# Mutational analysis of a minibinder against a DUF6538 domain-containing protein

The target was a DUF6538 domain-containing protein from Acetobacter persici.

Target sequence: FSMLALVGAHYHFRRVVPVALRPLFGKTEFWISLKTGSKSEARLSAMALHARTSALFRTARTMTDPAQNKPITKDDLLALVWI

Starting binder sequence: DKQIAKYLKEIAQELIDAVEEAIKQGKKGAKKFKKKAKKLYKRAERVIKNPSLKDVISLLFDIVEVGLSFNAFNH

All structures and outcomes described here were predicted by computation, and none was measured in an experiment.

## 1. L60R and E65D

This double mutant was predicted to bind far more weakly than the starting design, which remained the incumbent. Binder Leu60 had rested against target Leu56 and Leu77, while binder Glu65 had paired with target Lys27 and touched Phe30. The mutant could not be placed reliably, so its contacts were unknown. Burying arginine among leucines was a plausible cause, although the shorter acid may also have contributed.

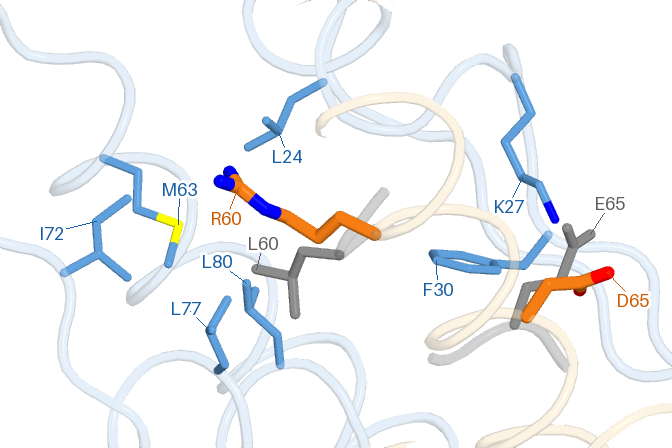
L60R and E65D with target Lys27, Phe30, Met63 and Leu77, showing old side chains in gray, new ones in orange and target residues in blue. In every panel, a dashed line is a polar contact in that particular model; only those that persist from model to model count as bonds in the text.

## 2. K54L

The predicted effect of K54L was negative. Lysine and leucine at this site in binder helix 3 both lay against target Leu24, so the contacts did not explain the loss.

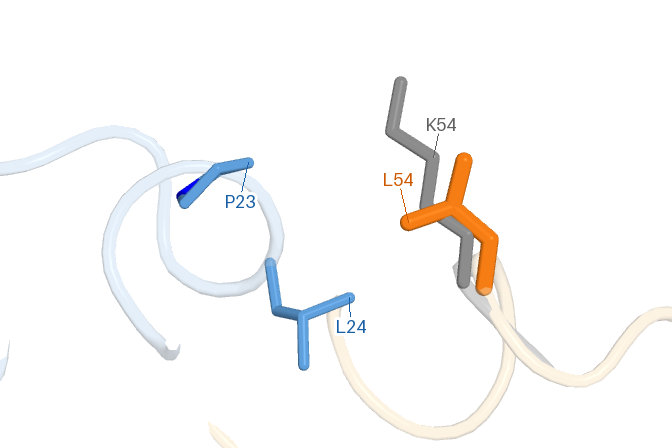
K54L beside target Pro23 and Leu24.

## 3. E14L and F61W

Together, E14L and F61W were predicted to destabilize the complex severely. Leu14, in binder helix 1, gave up a salt bridge to target Lys74. In helix 3, binder Phe61 had nestled among target Leu21, Phe25, Leu56, Phe57 and Ala60, whereas tryptophan met Phe30, Ile32, Thr53 and Leu56. Binder Val64 also lost target Leu56. The larger ring may have fitted the original hydrophobic site poorly, but neither mutation was tested alone.

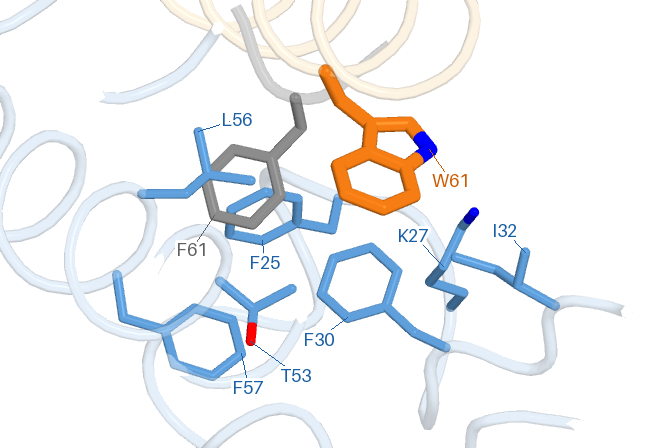
F61W among target Phe25, Phe30, Ile32, Thr53 and Leu56.

## 4. L60I

L60I was predicted to weaken binding. The isoleucine kept target Leu77 but exchanged Leu56 for Met63, and binder Ser58 lost its hydrogen bond to the backbone of target Leu24. Because both side chains are hydrophobic and equal in size, shape probably mattered: isoleucine branches closer to the backbone.

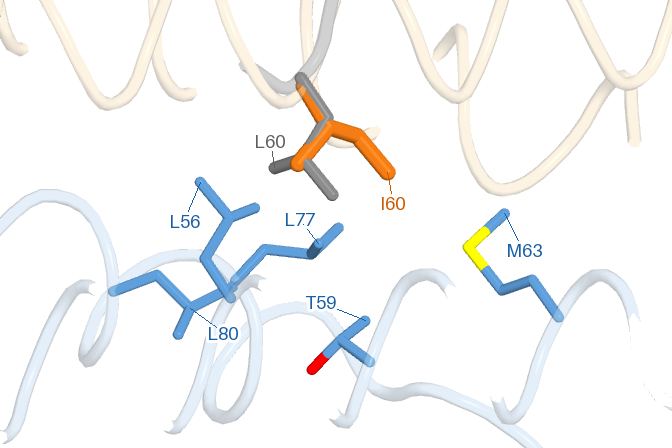
L60I near target Leu56, Met63 and Leu77.

## 5. Y7D, E10D and E65H

Combining Y7D, E10D and E65H left predicted binding about the same, and the incumbent was retained. Binder Tyr7 had covered target Thr73, Lys74 and Leu77, of which aspartate reached only Lys74. Binder Asp10 preserved the salt bridge to that lysine. Binder His65 lost the bridge to target Lys27 but kept Phe30, added Ile32 and hydrogen-bonded to the Trp31 backbone. Gains and losses may have cancelled.

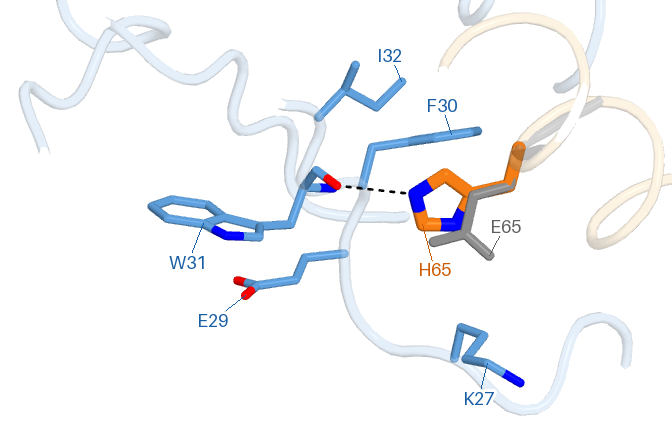
E65H alongside target Lys27, Phe30, Trp31 and Ile32.

## 6. E10D and L15I

The pair E10D and L15I was predicted to strengthen binding, and this mutant became the incumbent. Binder Asp10 held the salt bridge to target Lys74, while binder residue 15 shifted from target Ile83 to Val81 and Trp82. Nearby, binder Glu14 traded its bridge to target Lys74 for a hydrogen bond to Trp82. Better seating of helix 1 on the target's hydrophobic C-terminal segment was a possible explanation, though neither mutation could be credited separately.

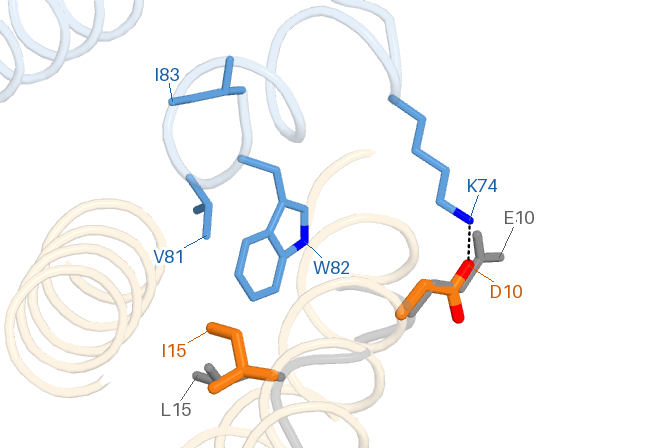
E10D and L15I with target Lys74, Val81, Trp82 and Ile83.

## 7. E14A and F73L

Introducing E14A with F73L was predicted to destabilize the complex. Alanine could not form the hydrogen bond from binder Glu14 to target Trp82, and binder Ile15 also lost that ring. Binder Phe73 had only grazed target Lys35, and leucine found no lasting partner. A looser hold on Trp82 offered one explanation, without excluding a cost from F73L.

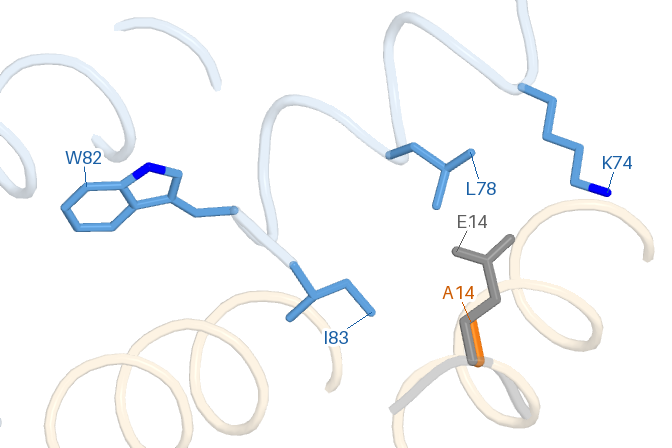
E14A near target Lys74, Leu78, Trp82 and Ile83.

## 8. N71H and H75L

For N71H with H75L, the predicted effect was negative. Binder His71 still lay against target Trp82, but its hydrogen bond moved from the backbone of Val81 to that of Trp82. At the binder's C terminus, Leu75 brushed target Ser45, where histidine had made no stable contact. Binder Glu14 and Ile15 lost their interactions with target Trp82, and binder Asp62 lost a salt bridge to target Lys27, suggesting a cost spread beyond the mutated sites.

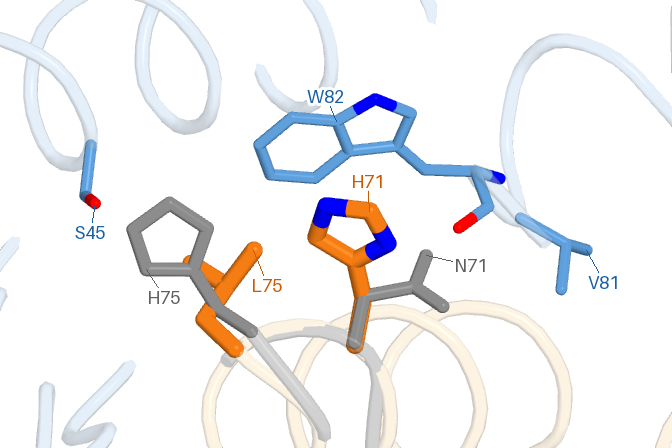
N71H and H75L with target Ser45, Val81 and Trp82.

## 9. A72I

A72I was predicted to stabilize the complex and was carried forward with E10D and L15I. Near the end of binder helix 3, alanine had only skimmed target residues Ile32 to Lys35. Isoleucine made firm contact with target Leu34 and Leu49, probably filling hydrophobic space that a methyl group left open. Binder Ile11 and Ala18 also gained target Val81 and Trp82, respectively, although binder Glu14 lost its hydrogen bond.

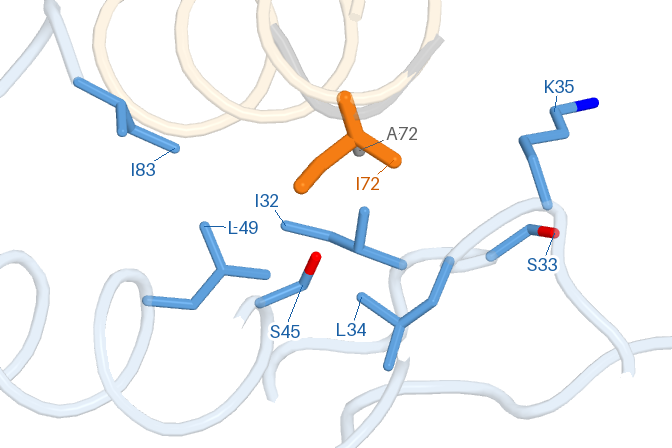
A72I facing target Ile32, Leu34, Lys35 and Leu49.

## 10. E14D, E65L and I72L

The mutant carrying E14D, E65L and I72L was predicted to bind much more weakly than the new incumbent. Binder residue 14 stayed peripheral, and Leu72 retained target Leu34 and Leu49. Binder Leu65 touched target Phe30 and Ile32 but could not replace the salt bridge to Lys27. Binder Asn71 also lost a hydrogen bond to the target Ile83 backbone. These polar losses may have mattered, together with reduced packing of helix 1 on target Val81 and Trp82.

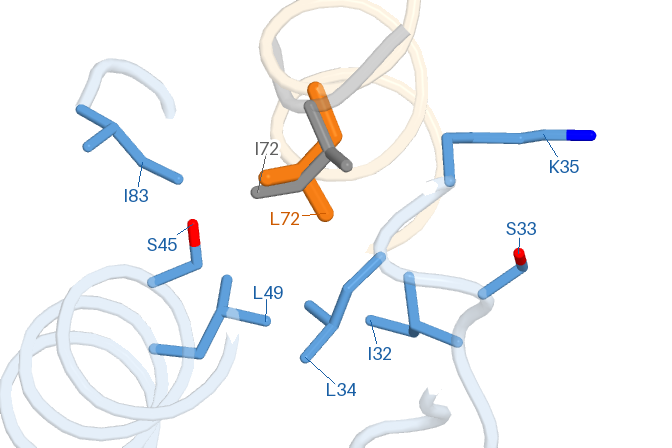
I72L near target Leu34, Leu49 and Ile83.

## 11. I15K

I15K alone had a strongly negative predicted effect. Binder Ile15 had contacted target Val81 and Trp82, whereas lysine retained only Val81. Binder Ala18 and Leu68 also parted from target Trp82 and Ile83, respectively. A charged, flexible side chain appeared ill suited to this nonpolar patch, where its amino group would be costly to remove from water.

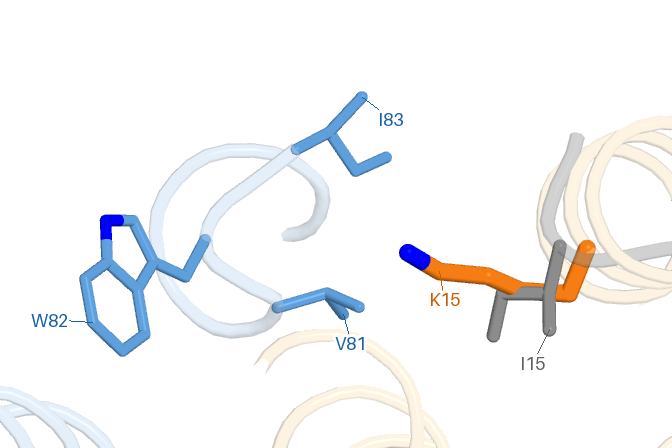
I15K against target Val81, Trp82 and Ile83.

## 12. E14Q

The predicted effect of E14Q was essentially neutral, and the incumbent stood. Like glutamate, glutamine made only glancing contact with target Lys74, Leu78 and Trp82. Binder Asp10 lost its packing against target Lys74 without evident cost. The charge at position 14 thus seemed dispensable in this background.

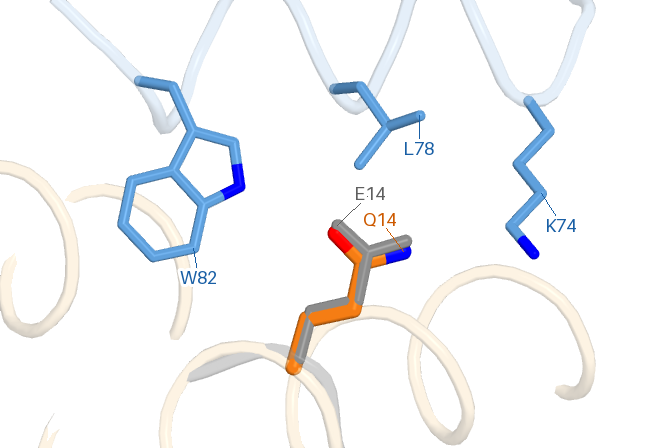
E14Q beside target Lys74, Leu78 and Trp82.

## 13. I15V, V64I and I72V

The mutations I15V, V64I and I72V were jointly predicted to destabilize the complex greatly. Binder Val15 kept target Trp82 but lost Val81, which binder Ile64 added to its existing partners, target Leu56 and Leu80. Binder Val72 still reached target Leu34 and Leu49. Elsewhere, binder Ile11 lost target Val81, and binder Asn71 lost its bond to the target Ile83 backbone. Small volume changes may have combined to spoil a close fit, but their separate shares were unresolved.

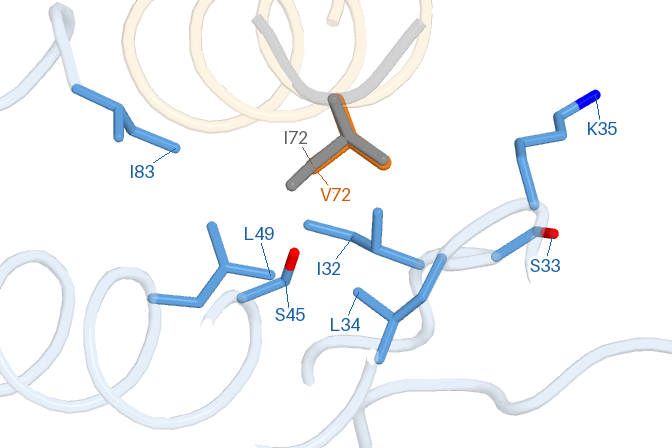
I72V with target Leu34, Leu49 and Ile83.

## 14. D10F and L68E

Predicted binding weakened sharply with D10F and L68E. Binder Phe10 lay on target Lys74 and Leu78 but forfeited the salt bridge. Binder Leu68 had contacted target Leu49, Arg52, Val81 and Ile83, and glutamate kept only the first two while forming a salt bridge with Arg52. The new ion pair apparently could not repay the combined loss of hydrophobic packing and the Lys74 bridge.

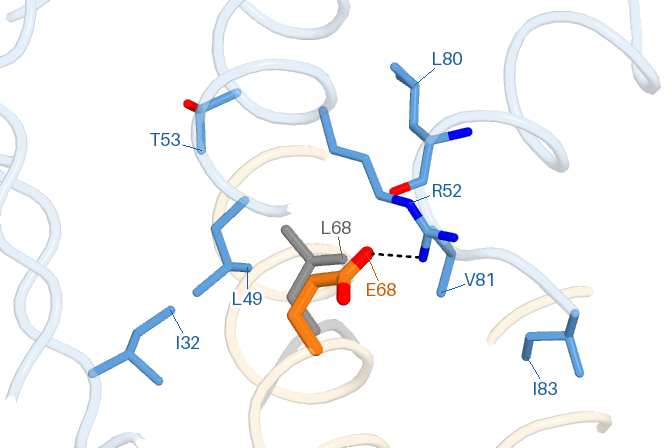
L68E among target Leu49, Arg52, Val81 and Ile83.

## 15. I72W

I72W was predicted to weaken binding. Tryptophan retained target Leu34 and Leu49, reached Ser45, Ala48 and Ile83, and hydrogen-bonded to Ser45. However, binder Leu68 lost target Arg52 and Ile83, and binder Asn71 lost its bond to the Ile83 backbone. The bulky ring seemed to win its contacts at its neighbours' expense.

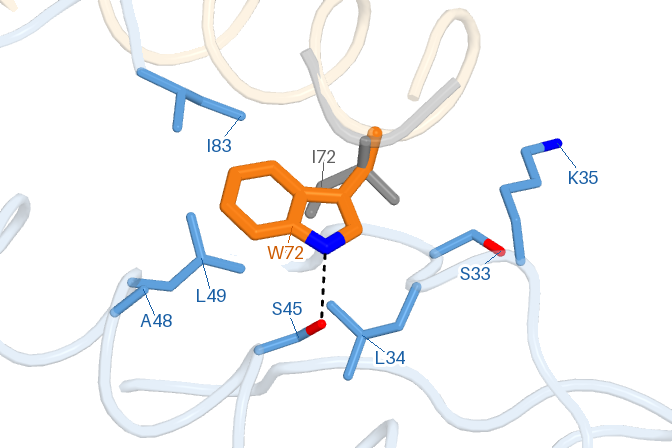
I72W among target Leu34, Ser45, Ala48, Leu49 and Ile83.

## 16. E14V

With E14V, the complex was predicted to be destabilized. Valine remained marginal to the interface, as glutamate had been, grazing target Leu78 and Ile83. Around it, binder Ile15 and Ala18 lost target Trp82, while binder Leu68 switched from target Ile83 to Trp82. This rearrangement, or valine's low helix propensity, may have accounted for the loss.

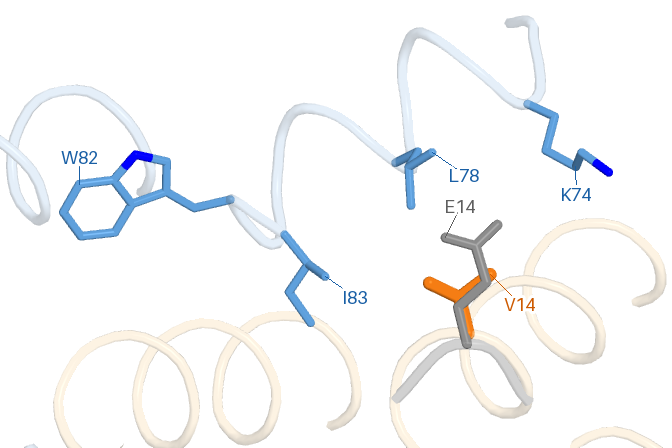
E14V near target Leu78, Trp82 and Ile83.

## 17. E14D

E14D produced no appreciable change in predicted binding and was not adopted. Aspartate lightly touched target Leu78 and Trp82 and no longer reached Lys74. This tolerance suggested that the large loss in mutant 10 had arisen mainly from E65L, I72L or both.

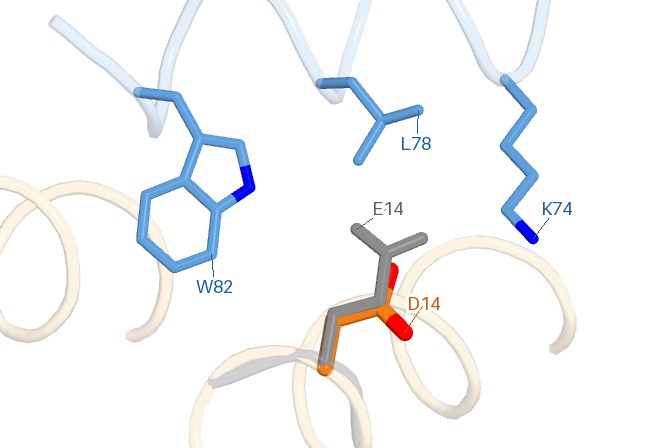
E14D beside target Lys74, Leu78 and Trp82.

## 18. D1M, E14Q and F61Y

The predicted effect of D1M, E14Q and F61Y was positive, and all three entered the incumbent. Binder Asp1 had lacked a stable partner, whereas methionine reached target Met63. Binder Gln14 remained peripheral. Binder Phe61 had contacted target Val17, Phe25, Phe30 and Leu56; tyrosine lay against Phe25, Lys27 and Phe30 and hydrogen-bonded to the Glu29 backbone. Since E14Q alone had been neutral, the gain probably came from the methionine packing, the tyrosine hydroxyl or both.

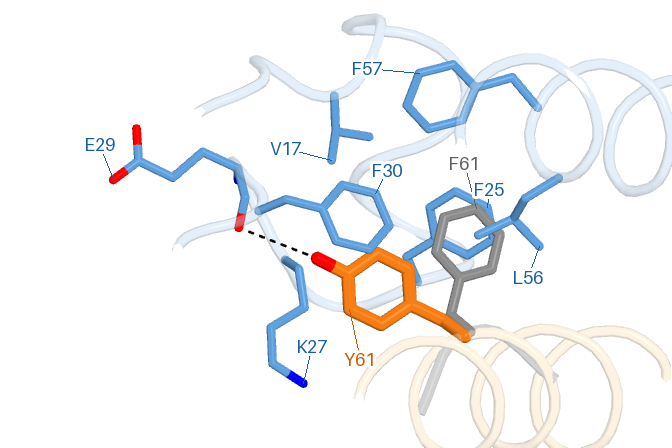
F61Y with target Phe25, Lys27, Glu29 and Phe30.

## Final design and predicted preferences of the target

Mutant 18 was the best design overall and was predicted to bind far more strongly than the starting design. It carried D1M, E10D, E14Q, L15I, F61Y and A72I.

Final binder sequence: MKQIAKYLKDIAQQIIDAVEEAIKQGKKGAKKFKKKAKKLYKRAERVIKNPSLKDVISLLYDIVEVGLSFNIFNH

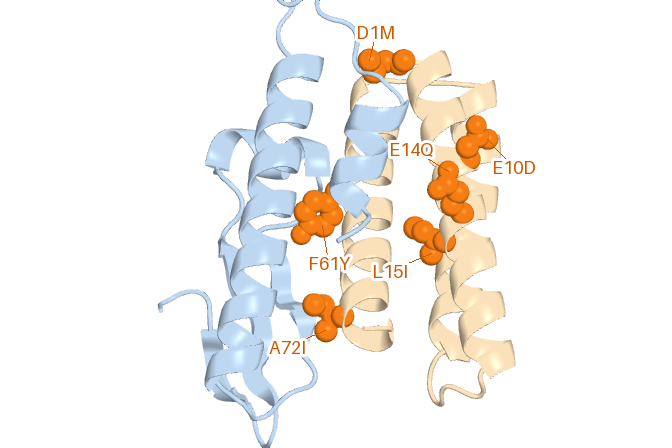
The final complex, with the target in pale blue, the binder in pale orange and side chains that differ from the start as orange spheres.

The predictions favored a closely fitted hydrophobic face formed by binder helices 1 and 3. On helix 3, this meant leucine at 60 against target Leu56, valine at 64 against target Leu56 and Leu80, and leucine at 68 between target Leu49 and the C-terminal segment. Position 72 did best with a medium-sized aliphatic side chain against target Leu34 and Leu49, with isoleucine preferred to both alanine and tryptophan. Position 61 accommodated phenylalanine or tyrosine, the latter adding a bond to the target backbone.

On helix 1, the favored design placed Ile11 and Ile15 against the hydrophobic stretch from target Leu77 to Trp82, while the binder's N-terminal methionine met target Met63. Peripheral position 14 accepted polar glutamate, aspartate or glutamine. Around the hydrophobic face, binder Asp10 and Asp62 paired with target Lys74 and Lys27, respectively, and binder Asn71 bonded to the backbone of target Val81 and Ile83.

Single mutations in the binder argued against lysine at 15 most strongly, and also against valine at 14, leucine at 54, isoleucine at 60 and tryptophan at 72. Charge at 60 or 68, tryptophan at 61 and histidine at 71 appeared unfavorable too, but were tested only in combination. Overall, the predictions favored filling open hydrophobic space while preserving the neighbouring contacts with target Val81, Trp82 and Ile83.